A nanobody against a UPF0102 protein

The target is HUU48_11065, a UPF0102 family protein from Bacteroidota, shown here as what may be a single domain.

Target sequence: MAKHNTLGLRGEILAQRFLMGKGYNILATNWRLQKFELDIVAEYMNELVVVEVKTRSTRHFGDAQLMVSEKKQQHLVNGAQAYIEAYQIELPCRFDIISIYPNENNRVEHFENAFGPQW

Starting nanobody (VHH): EVQLQESGGGLVQAGGSLRLSCAASGSTSNIFEMGWYRQAPGKQREVVAVILSNGKKYYVDSVKGRFTISRDNAKNTVYLQMNSLKPEDTAVYYCNVGLLGEELRDEWGKGTLVTVSS

In silico complex, binder last:
């Protein structure tokens, strides 16, 4: 999957910079295990925070493209579970979404606790 | 305010090497990342390589294995060693620093031209 690696790479770097500036402890980036991929895994205020990064070249109306589909949400939850088991994490887990707009002065939208398991 | 001084560009034949340098001065205490971007004629500026304050490095796929980024934190200087240069590497190369803070501020150099002849 090679969609112009350049914009996505910048967005992921900016998201790390943003989170570290807010005091997050970055544990992993671009973590992969089998079919699972997690953009950023961090620790903050005694929570494991799994962050999905969306990099946008231009602003969109509403949040339609910011929404992570239910299928993608479940895939991320399963990936987080795999991470938790692999590293024996004993923190509660939360899922955030960060939208980054590099061409709009690096504007950031951070949606804390944007989704999670319903069980 | 951060000021950036680039050096090391020039003309080189394909297969050759160049080393770019960029020194940051001024208010450098909150620099999180330093890196190199490039812009070829008619194309958008693209990331080439970035190094974070913790030493983690990122490269665009087209330069992996050929370019090496490094950083001297005591001098606030970033380097790009460019080996096995190709004509498609011809571009203006810009130094970039990213600053920590509530706003994700970037500072950009004026750019240095790299020309790779076939």
């Amino acid at each position: 999957m090679a969609k112009h690696n350049t914009l996505g790479l910048r967005g992921e770097i900016l998201a790390q910079r943003f989170l570290m500036g807010k005091g997050y402890n970055i544990l992993a980036t671009n973590w992969r295990l089998q079919k699972f991929e997690l953009d950023i895994v961090a620790e903050y205020m005694n929570e494991l925070v799994v962050v999905e990064v969306k990099t946008r070249s231009t602003r969109h109306f509403g949040d339609a493209q910011l929404m992570v589909s239910e299928k993608k949400q479940q895939h991320l939850v399963n990936g987080a579970q795999a991470y938790i088991e692999a590293y024996q994490i004993e923190l509660p887990c939360r899922f955030d979404i960060i939208s980054i707009y590099p061409n709009e002065n690096n504007r950031v939208e951070h949606f804390e606790n944007a989704f999670g398991p319903q069980w | 305010e951060v000021q950036l001084q680039e050096s090391g560009g020039g003309l080189v034949q394909a297969g050759g090497s160049l080393r770019l340098s960029c020194a940051a001065s001024g208010s450098t205490s909150n620099i999180f990342e330093m890196g190199w971007y490039r812009q070829a004629p008619g194309k958008q500026r693209e990331v080439v390589a970035v190094i974070l304050s913790n030493g983690k490095k990122y490269y665009v796929d087209s330069v992996k294995g050929r370019f090496t980024i490094s950083r001297d934190n005591a001098k606030n200087t970033v380097y790009l060693q460019m080996n096995s240069l190709k004509p498609e590497d011809t571009a203006v190369y810009y130094c970039n620093v990213g600053l920590l803070g509530e706003e994700l501020r970037d500072e950009w150099g004026k750019g240095t031209l790299v020309t790779v002849s076939s």

The site is mostly helical, running from the target's Thr6 to Gly21, with its Thr29, Asn106 and Val108 on strands. Numbering is sequential along each chain, not by an antibody scheme. Every structure and outcome here is computed, and none rests on measured affinity. Each mutant is built on and compared with the reference, the best design so far. Replacements are always in the nanobody.

Q: What does Gly98Asn/Leu99Ile do to the starting design?

A: It is predicted to impair binding severely. Both original CDR3 residues only graze the target's Arg17, yet the mutant has no reliable pose. The contacts do not explain this; loop shape may.

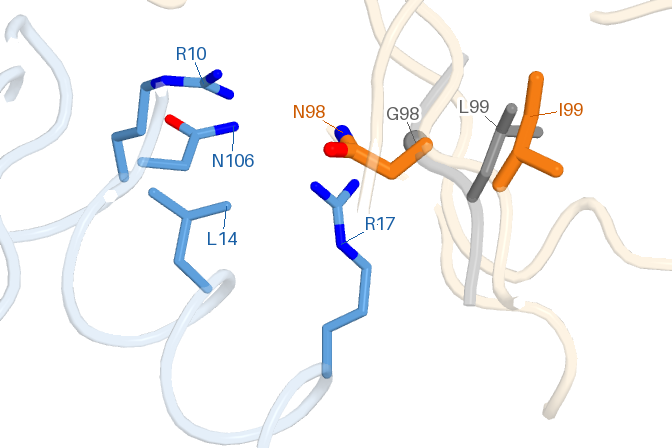
Gly98Asn/Leu99Ile on the reference pose near target Arg10, Leu14 and Arg17, with old side chains gray, new ones orange and target residues blue. The close-ups each come from a single predicted structure, whose polar contacts are dashed; some don't hold up in repeat predictions, and the text doesn't count them.

Q: How does Glu33Ile/Leu52Gly fare?

A: It is far less likely to bind, by the model. Glu33 in CDR1 packs against the target's Arg17 and forms a salt bridge with it, which isoleucine cannot do. Leu52 in CDR2 brushes the target's Ile13 and Gln16. Losing the charge plausibly helps explain why no dependable complex emerges.

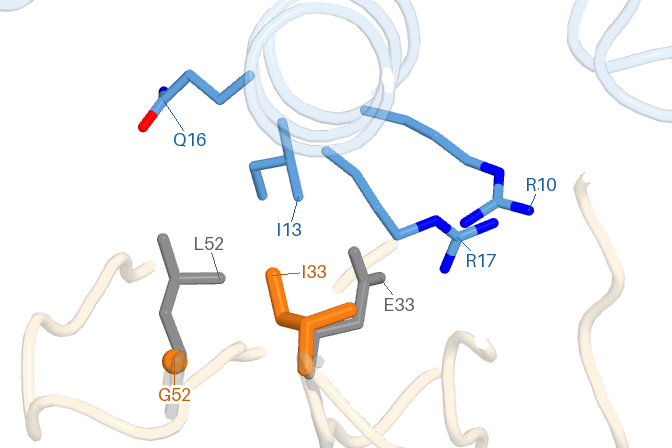
Glu33Ile/Leu52Gly on the reference pose, beside target Ile13, Gln16 and Arg17.

Q: What about Gly98Arg/Leu100Ile?

A: The pair is predicted to be very harmful, leaving the pose uncertain. Both CDR3 positions lie by the target's Arg17, and Leu100 also skims its Gly21. An added arginine could crowd or repel the target's own.

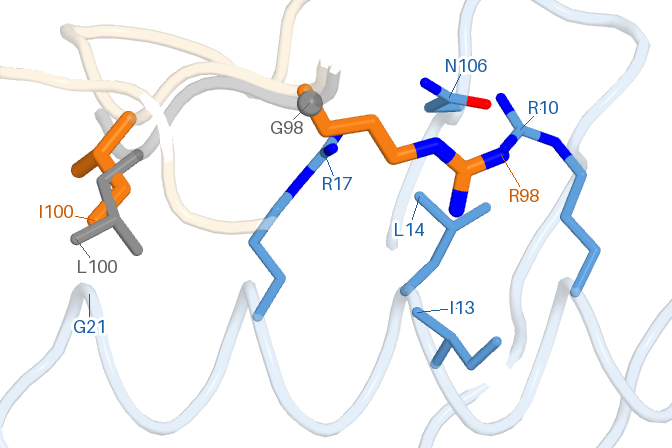
Gly98Arg/Leu100Ile on the reference pose, near target Arg17 and Gly21.

Q: What follows from Glu33Asp/Leu104Ala?

A: It is predicted to improve binding and becomes the reference. The shorter Asp33 keeps the salt bridge to the target's Arg17 but stops packing on it. In CDR3, Leu104 lies against the target's Leu14, Arg17, Phe18, Asn106 and Val108; alanine packs only on Leu14, while keeping the backbone hydrogen bonds to Arg17 and Asn106. The nanobody's Leu100 now meets target Met20, and its Arg105 gains a backbone hydrogen bond to target Arg17. The loop may sit better, but neither replacement can be credited alone.

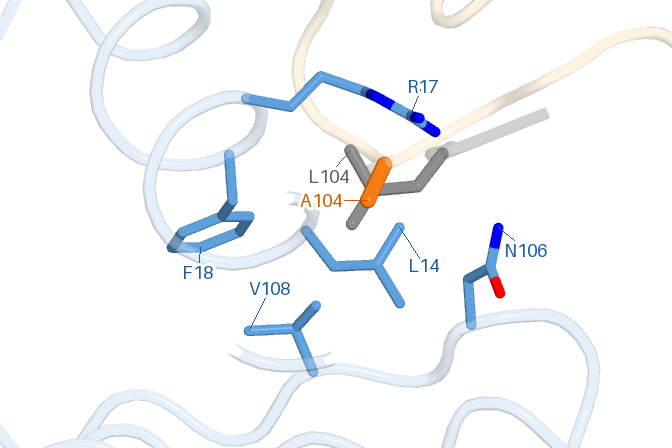
Leu104Ala with target Leu14, Arg17, Phe18, Asn106 and Val108.

Q: How does Leu52Lys/Leu99Lys compare?

A: Binding is predicted to be greatly impaired. The leucines lightly touch the target's Gln16 and Arg17, respectively, and with lysines the model cannot settle on a pose. Positive charge may be unwelcome near an arginine-bearing helix.

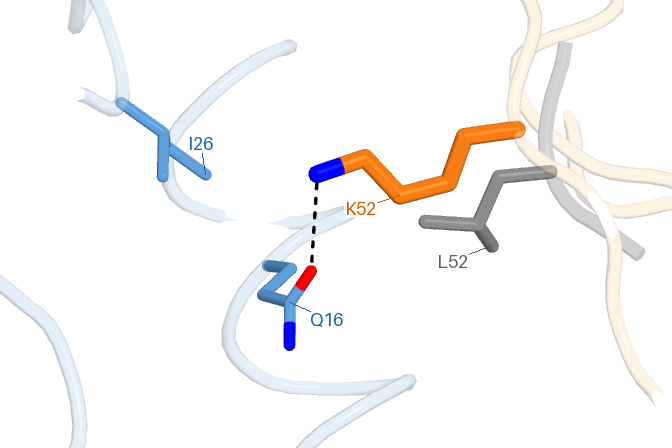
Leu52Lys near target Gln16 and Ile26.

Q: What happens with Tyr58Asp/Leu99Ile?

A: This mutant is less likely to bind, by the model. In CDR2, Asp58 still packs on the target's Leu9 but lacks tyrosine's hydrogen bond to its Gln16, perhaps for want of reach. Ile99 loses the faint touch on target Arg17. The nanobody's Asn96 gains a hydrogen bond to that arginine and its Ala104 packs there, without making up the difference.

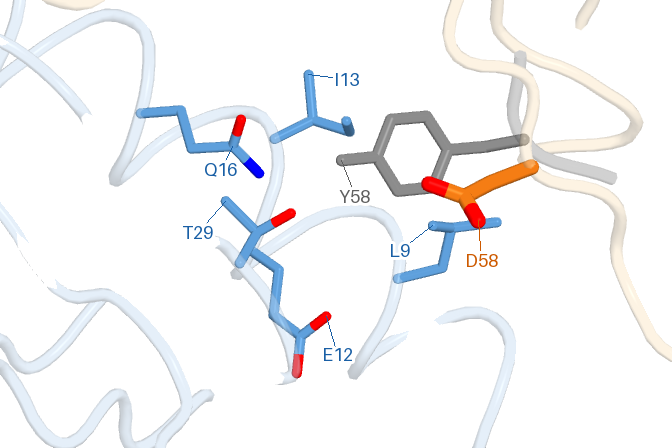
Tyr58Asp among target Leu9, Ile13, Gln16 and Thr29.

Q: And Asp33Tyr/Gly98Ser?

A: It is predicted to be very harmful, with no trustworthy pose. Tyrosine cannot reproduce Asp33's salt bridge to the target's Arg17, and serine adds a side chain beside the same residue. Either could be responsible.

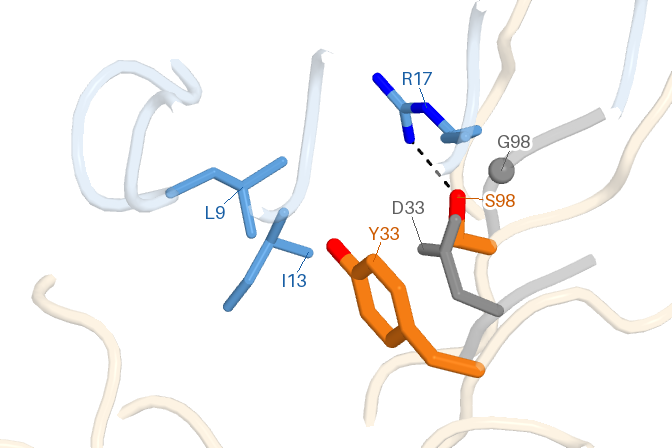
Asp33Tyr/Gly98Ser with target Leu9, Ile13 and Arg17.

Q: Where does Phe32Glu/Asp106Leu lead?

A: It is predicted to impair binding sharply. Phe32 in CDR1 rests on the target's Gln16, Arg17 and Met20. Asp106 in CDR3 forms salt bridges with the target's Arg10 and Arg17 and a hydrogen bond with its Asn106. Losing both ring and charge probably accounts for the unresolved pose.

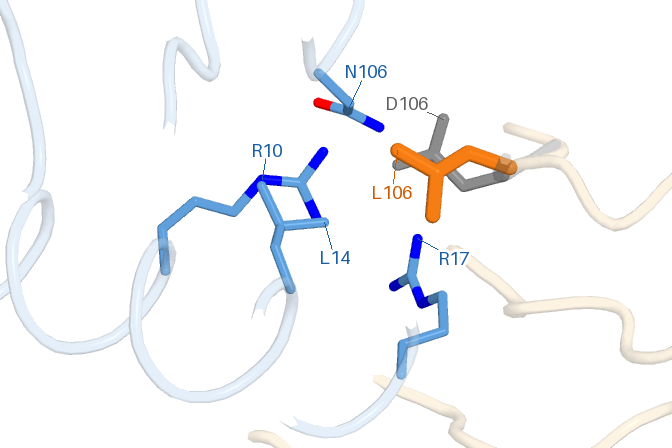
Asp106Leu on the reference pose, by target Arg10, Arg17 and Asn106.

Q: What does Leu99Glu/Asp106Tyr do?

A: The mutant is much less likely to bind, by the model, and cannot be placed with confidence. Tyrosine removes the charge pairing with the target's Arg10 and Arg17. A new acid at nanobody position 99, near that Arg17, does not compensate, suggesting that placement of the charge matters.

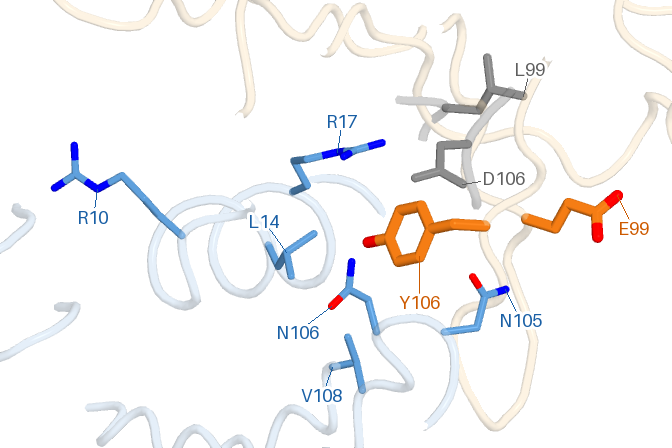
Asp106Tyr/Leu99Glu near target Arg10, Arg17 and Asn106.

Q: How about Gly98Asp/Ala104Ile?

A: A large impairment of binding is predicted, and no firm pose appears. Aspartate might seem suited to the target's nearby Arg17, but it costs glycine's backbone freedom. Branched isoleucine could also disturb Ala104's backbone hydrogen bonds to target Arg17 and Asn106.

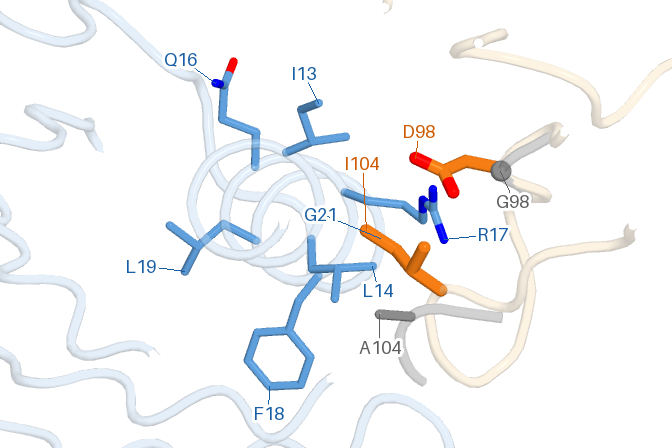
Ala104Ile/Gly98Asp on the reference pose, beside target Leu14, Arg17 and Phe18.

Q: What comes of Ser53Ile/Ala104Leu?

A: It is predicted to be harmless but no improvement, so the reference stays. Neither serine nor isoleucine at CDR2 position 53 holds a target contact. Leu104 regains its broad packing, including target Phe18 and Val108, and keeps the backbone hydrogen bond to target Asn106, but loses the one to Arg17. More packing here brings no evident gain.

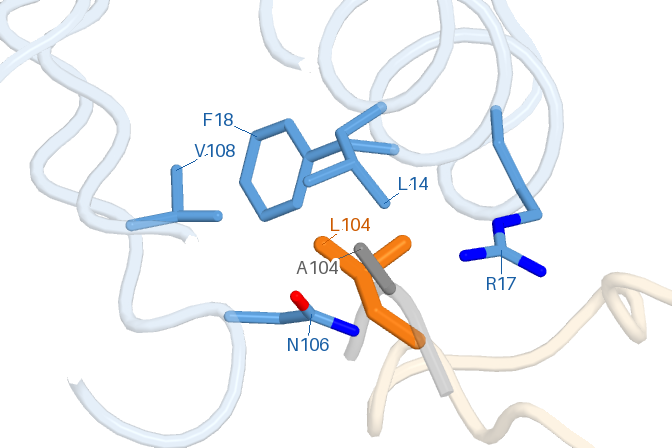
Ala104Leu against target Leu14, Arg17, Phe18, Asn106 and Val108.

Q: What is the effect of Gly98Gln/Ala104Ser?

A: This is predicted to be very harmful, and the pose becomes doubtful. Serine puts a hydroxyl where alanine meets the target's nonpolar Leu14. Glutamine also displaces the glycine by target Arg17, and the repeated trouble whenever that glycine changes makes it a suspect.

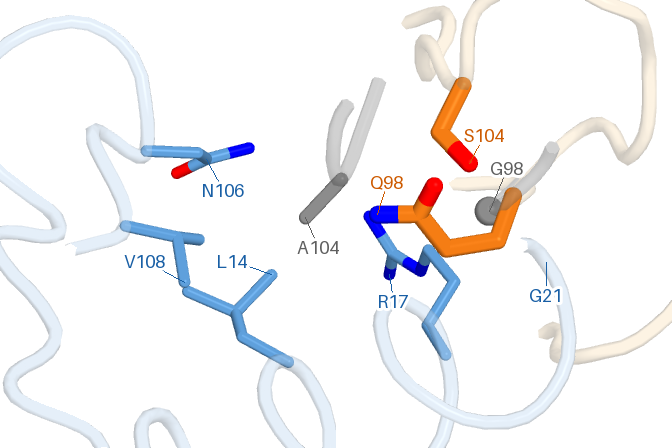
Ala104Ser/Gly98Gln on the reference pose, near target Leu14, Arg17 and Asn106.

Q: How does Leu52Asn/Tyr58Arg do?

A: By the model, it is far less likely to bind. Leu52 grazes the target's Gln16, while Tyr58 hydrogen-bonds to that residue and packs on target Leu9. Arginine is long enough but lacks the ring, which may partly explain why no convincing pose is found.

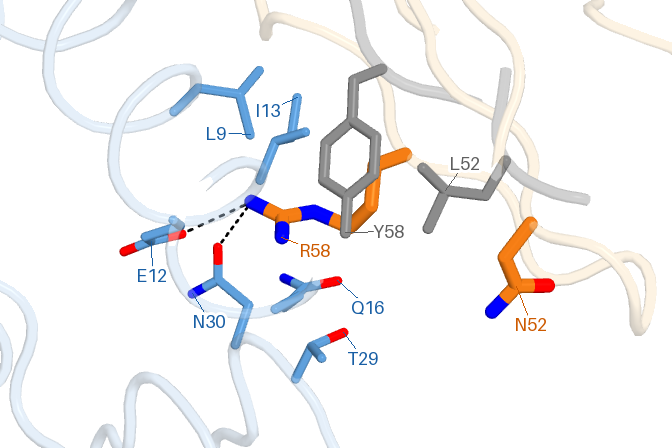
Tyr58Arg/Leu52Asn with target Leu9, Ile13, Gln16 and Thr29.

Q: What about Phe32Arg/Asp106Ile?

A: It is predicted to impair binding heavily, leaving no secure pose. A positive charge replaces the ring lying on the target's Arg17, while isoleucine removes the acid pairing with its Arg10 and Arg17. Both plausibly work against this basic patch.

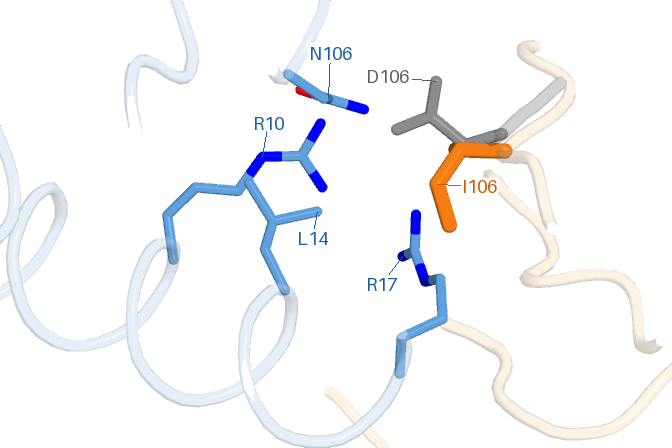
Asp106Ile on the reference pose, facing target Arg10, Arg17 and Asn106.

Q: What does Asn96Trp/Gly98Trp bring?

A: The prediction is that it is very harmful. Asn96 in CDR3 sits at the fringe of the target's Arg10 and Arg17, and Gly98 just reaches the latter. The model cannot position the mutant reliably, perhaps because the large rings lack room.

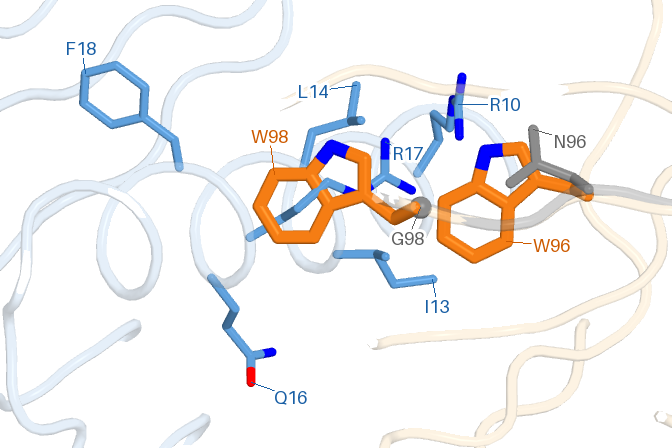
Gly98Trp/Asn96Trp on the reference pose, near target Arg10, Ile13 and Arg17.

Q: How does Lys56Tyr/Asp106Lys turn out?

A: Binding becomes much less likely, by the model, with no credible pose. Lys56 in CDR2 supplies a hydrogen bond to the target's Thr29. Its loss may matter, but reversing the charge that faces target Arg10 and Arg17 seems the likelier cause.

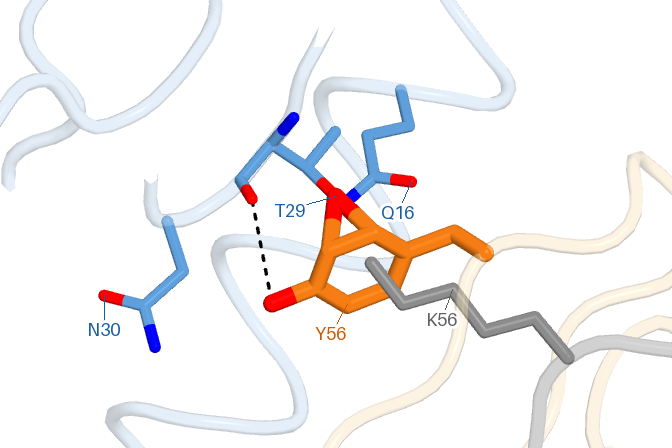
Lys56Tyr beside target Gln16, Thr29 and Asn30.

Q: What happens with Phe32Trp/Glu103Gly?

A: It is predicted to be helpful and is carried forward as the reference. Trp32 covers the same target residues as phenylalanine, Gln16, Arg17 and Met20, with a broader ring. In CDR3, Glu103 has no lasting contact, whereas glycine lightly meets target Phe18. Fuller packing, a more pliable loop or both could be at work.

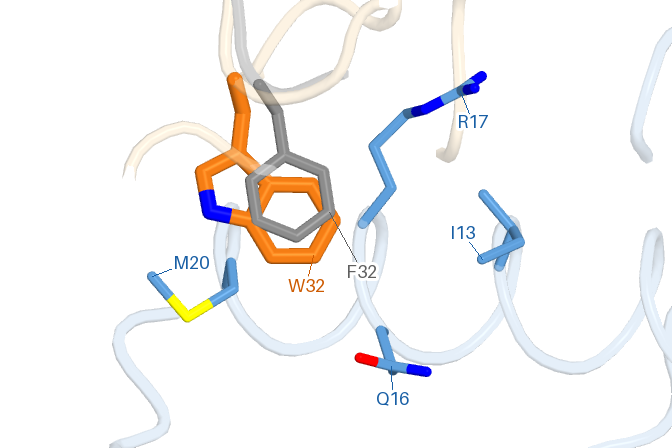
Phe32Trp over target Gln16, Arg17 and Met20.

Q: And Trp32Thr/Gly103Ala?

A: It is predicted to impair binding. Thr32 only skims the target's Arg17 and Met20, and Ala103 loses touch with its Phe18. The nanobody's Tyr58 and Leu100 stop packing on target Ile13 and Met20, respectively. Its Leu52 gains packing on target Gln16 and its Asn96 a hydrogen bond to target Arg17, but these apparently cannot offset the losses.

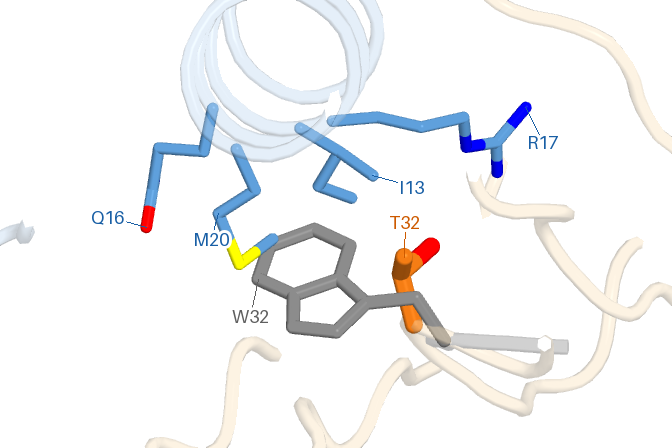
Trp32Thr near target Gln16, Arg17 and Met20.

The best design carries Phe32Trp/Glu33Asp/Glu103Gly/Leu104Ala. It is predicted to bind far better than the start, with a confidently modelled interface.

Final sequence: EVQLQESGGGLVQAGGSLRLSCAASGSTSNIWDMGWYRQAPGKQREVVAVILSNGKKYYVDSVKGRFTISRDNAKNTVYLQMNSLKPEDTAVYYCNVGLLGEGARDEWGKGTLVTVSS

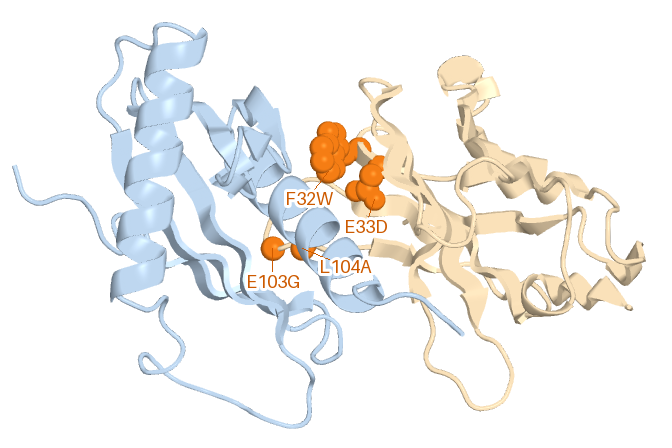
The final complex, with the target pale blue, the nanobody pale orange and side chains that differ from the start as orange spheres.

What this target wants must be inferred from paired replacements. The predictions favor acids at nanobody positions 33, facing target Arg17, and 106, facing target Arg10 and Arg17. They favor a large aromatic at nanobody position 32 over target Gln16, Arg17 and Met20, and tyrosine at 58, packing on target Leu9 and Ile13 and hydrogen-bonding to target Gln16 and Thr29. The framework's Tyr37 and Trp108 lie against target Arg10, and its Glu46, Val47 and Val60 against target Thr6, though none is varied here.

In CDR3, the predictions favor keeping Gly98, perhaps glycine at 103, and alanine or leucine at 104, with backbone hydrogen bonding to the target. They argue against removing either acid, adding positive charge near the target's arginines, or replacing Gly98, however slight its contact appears.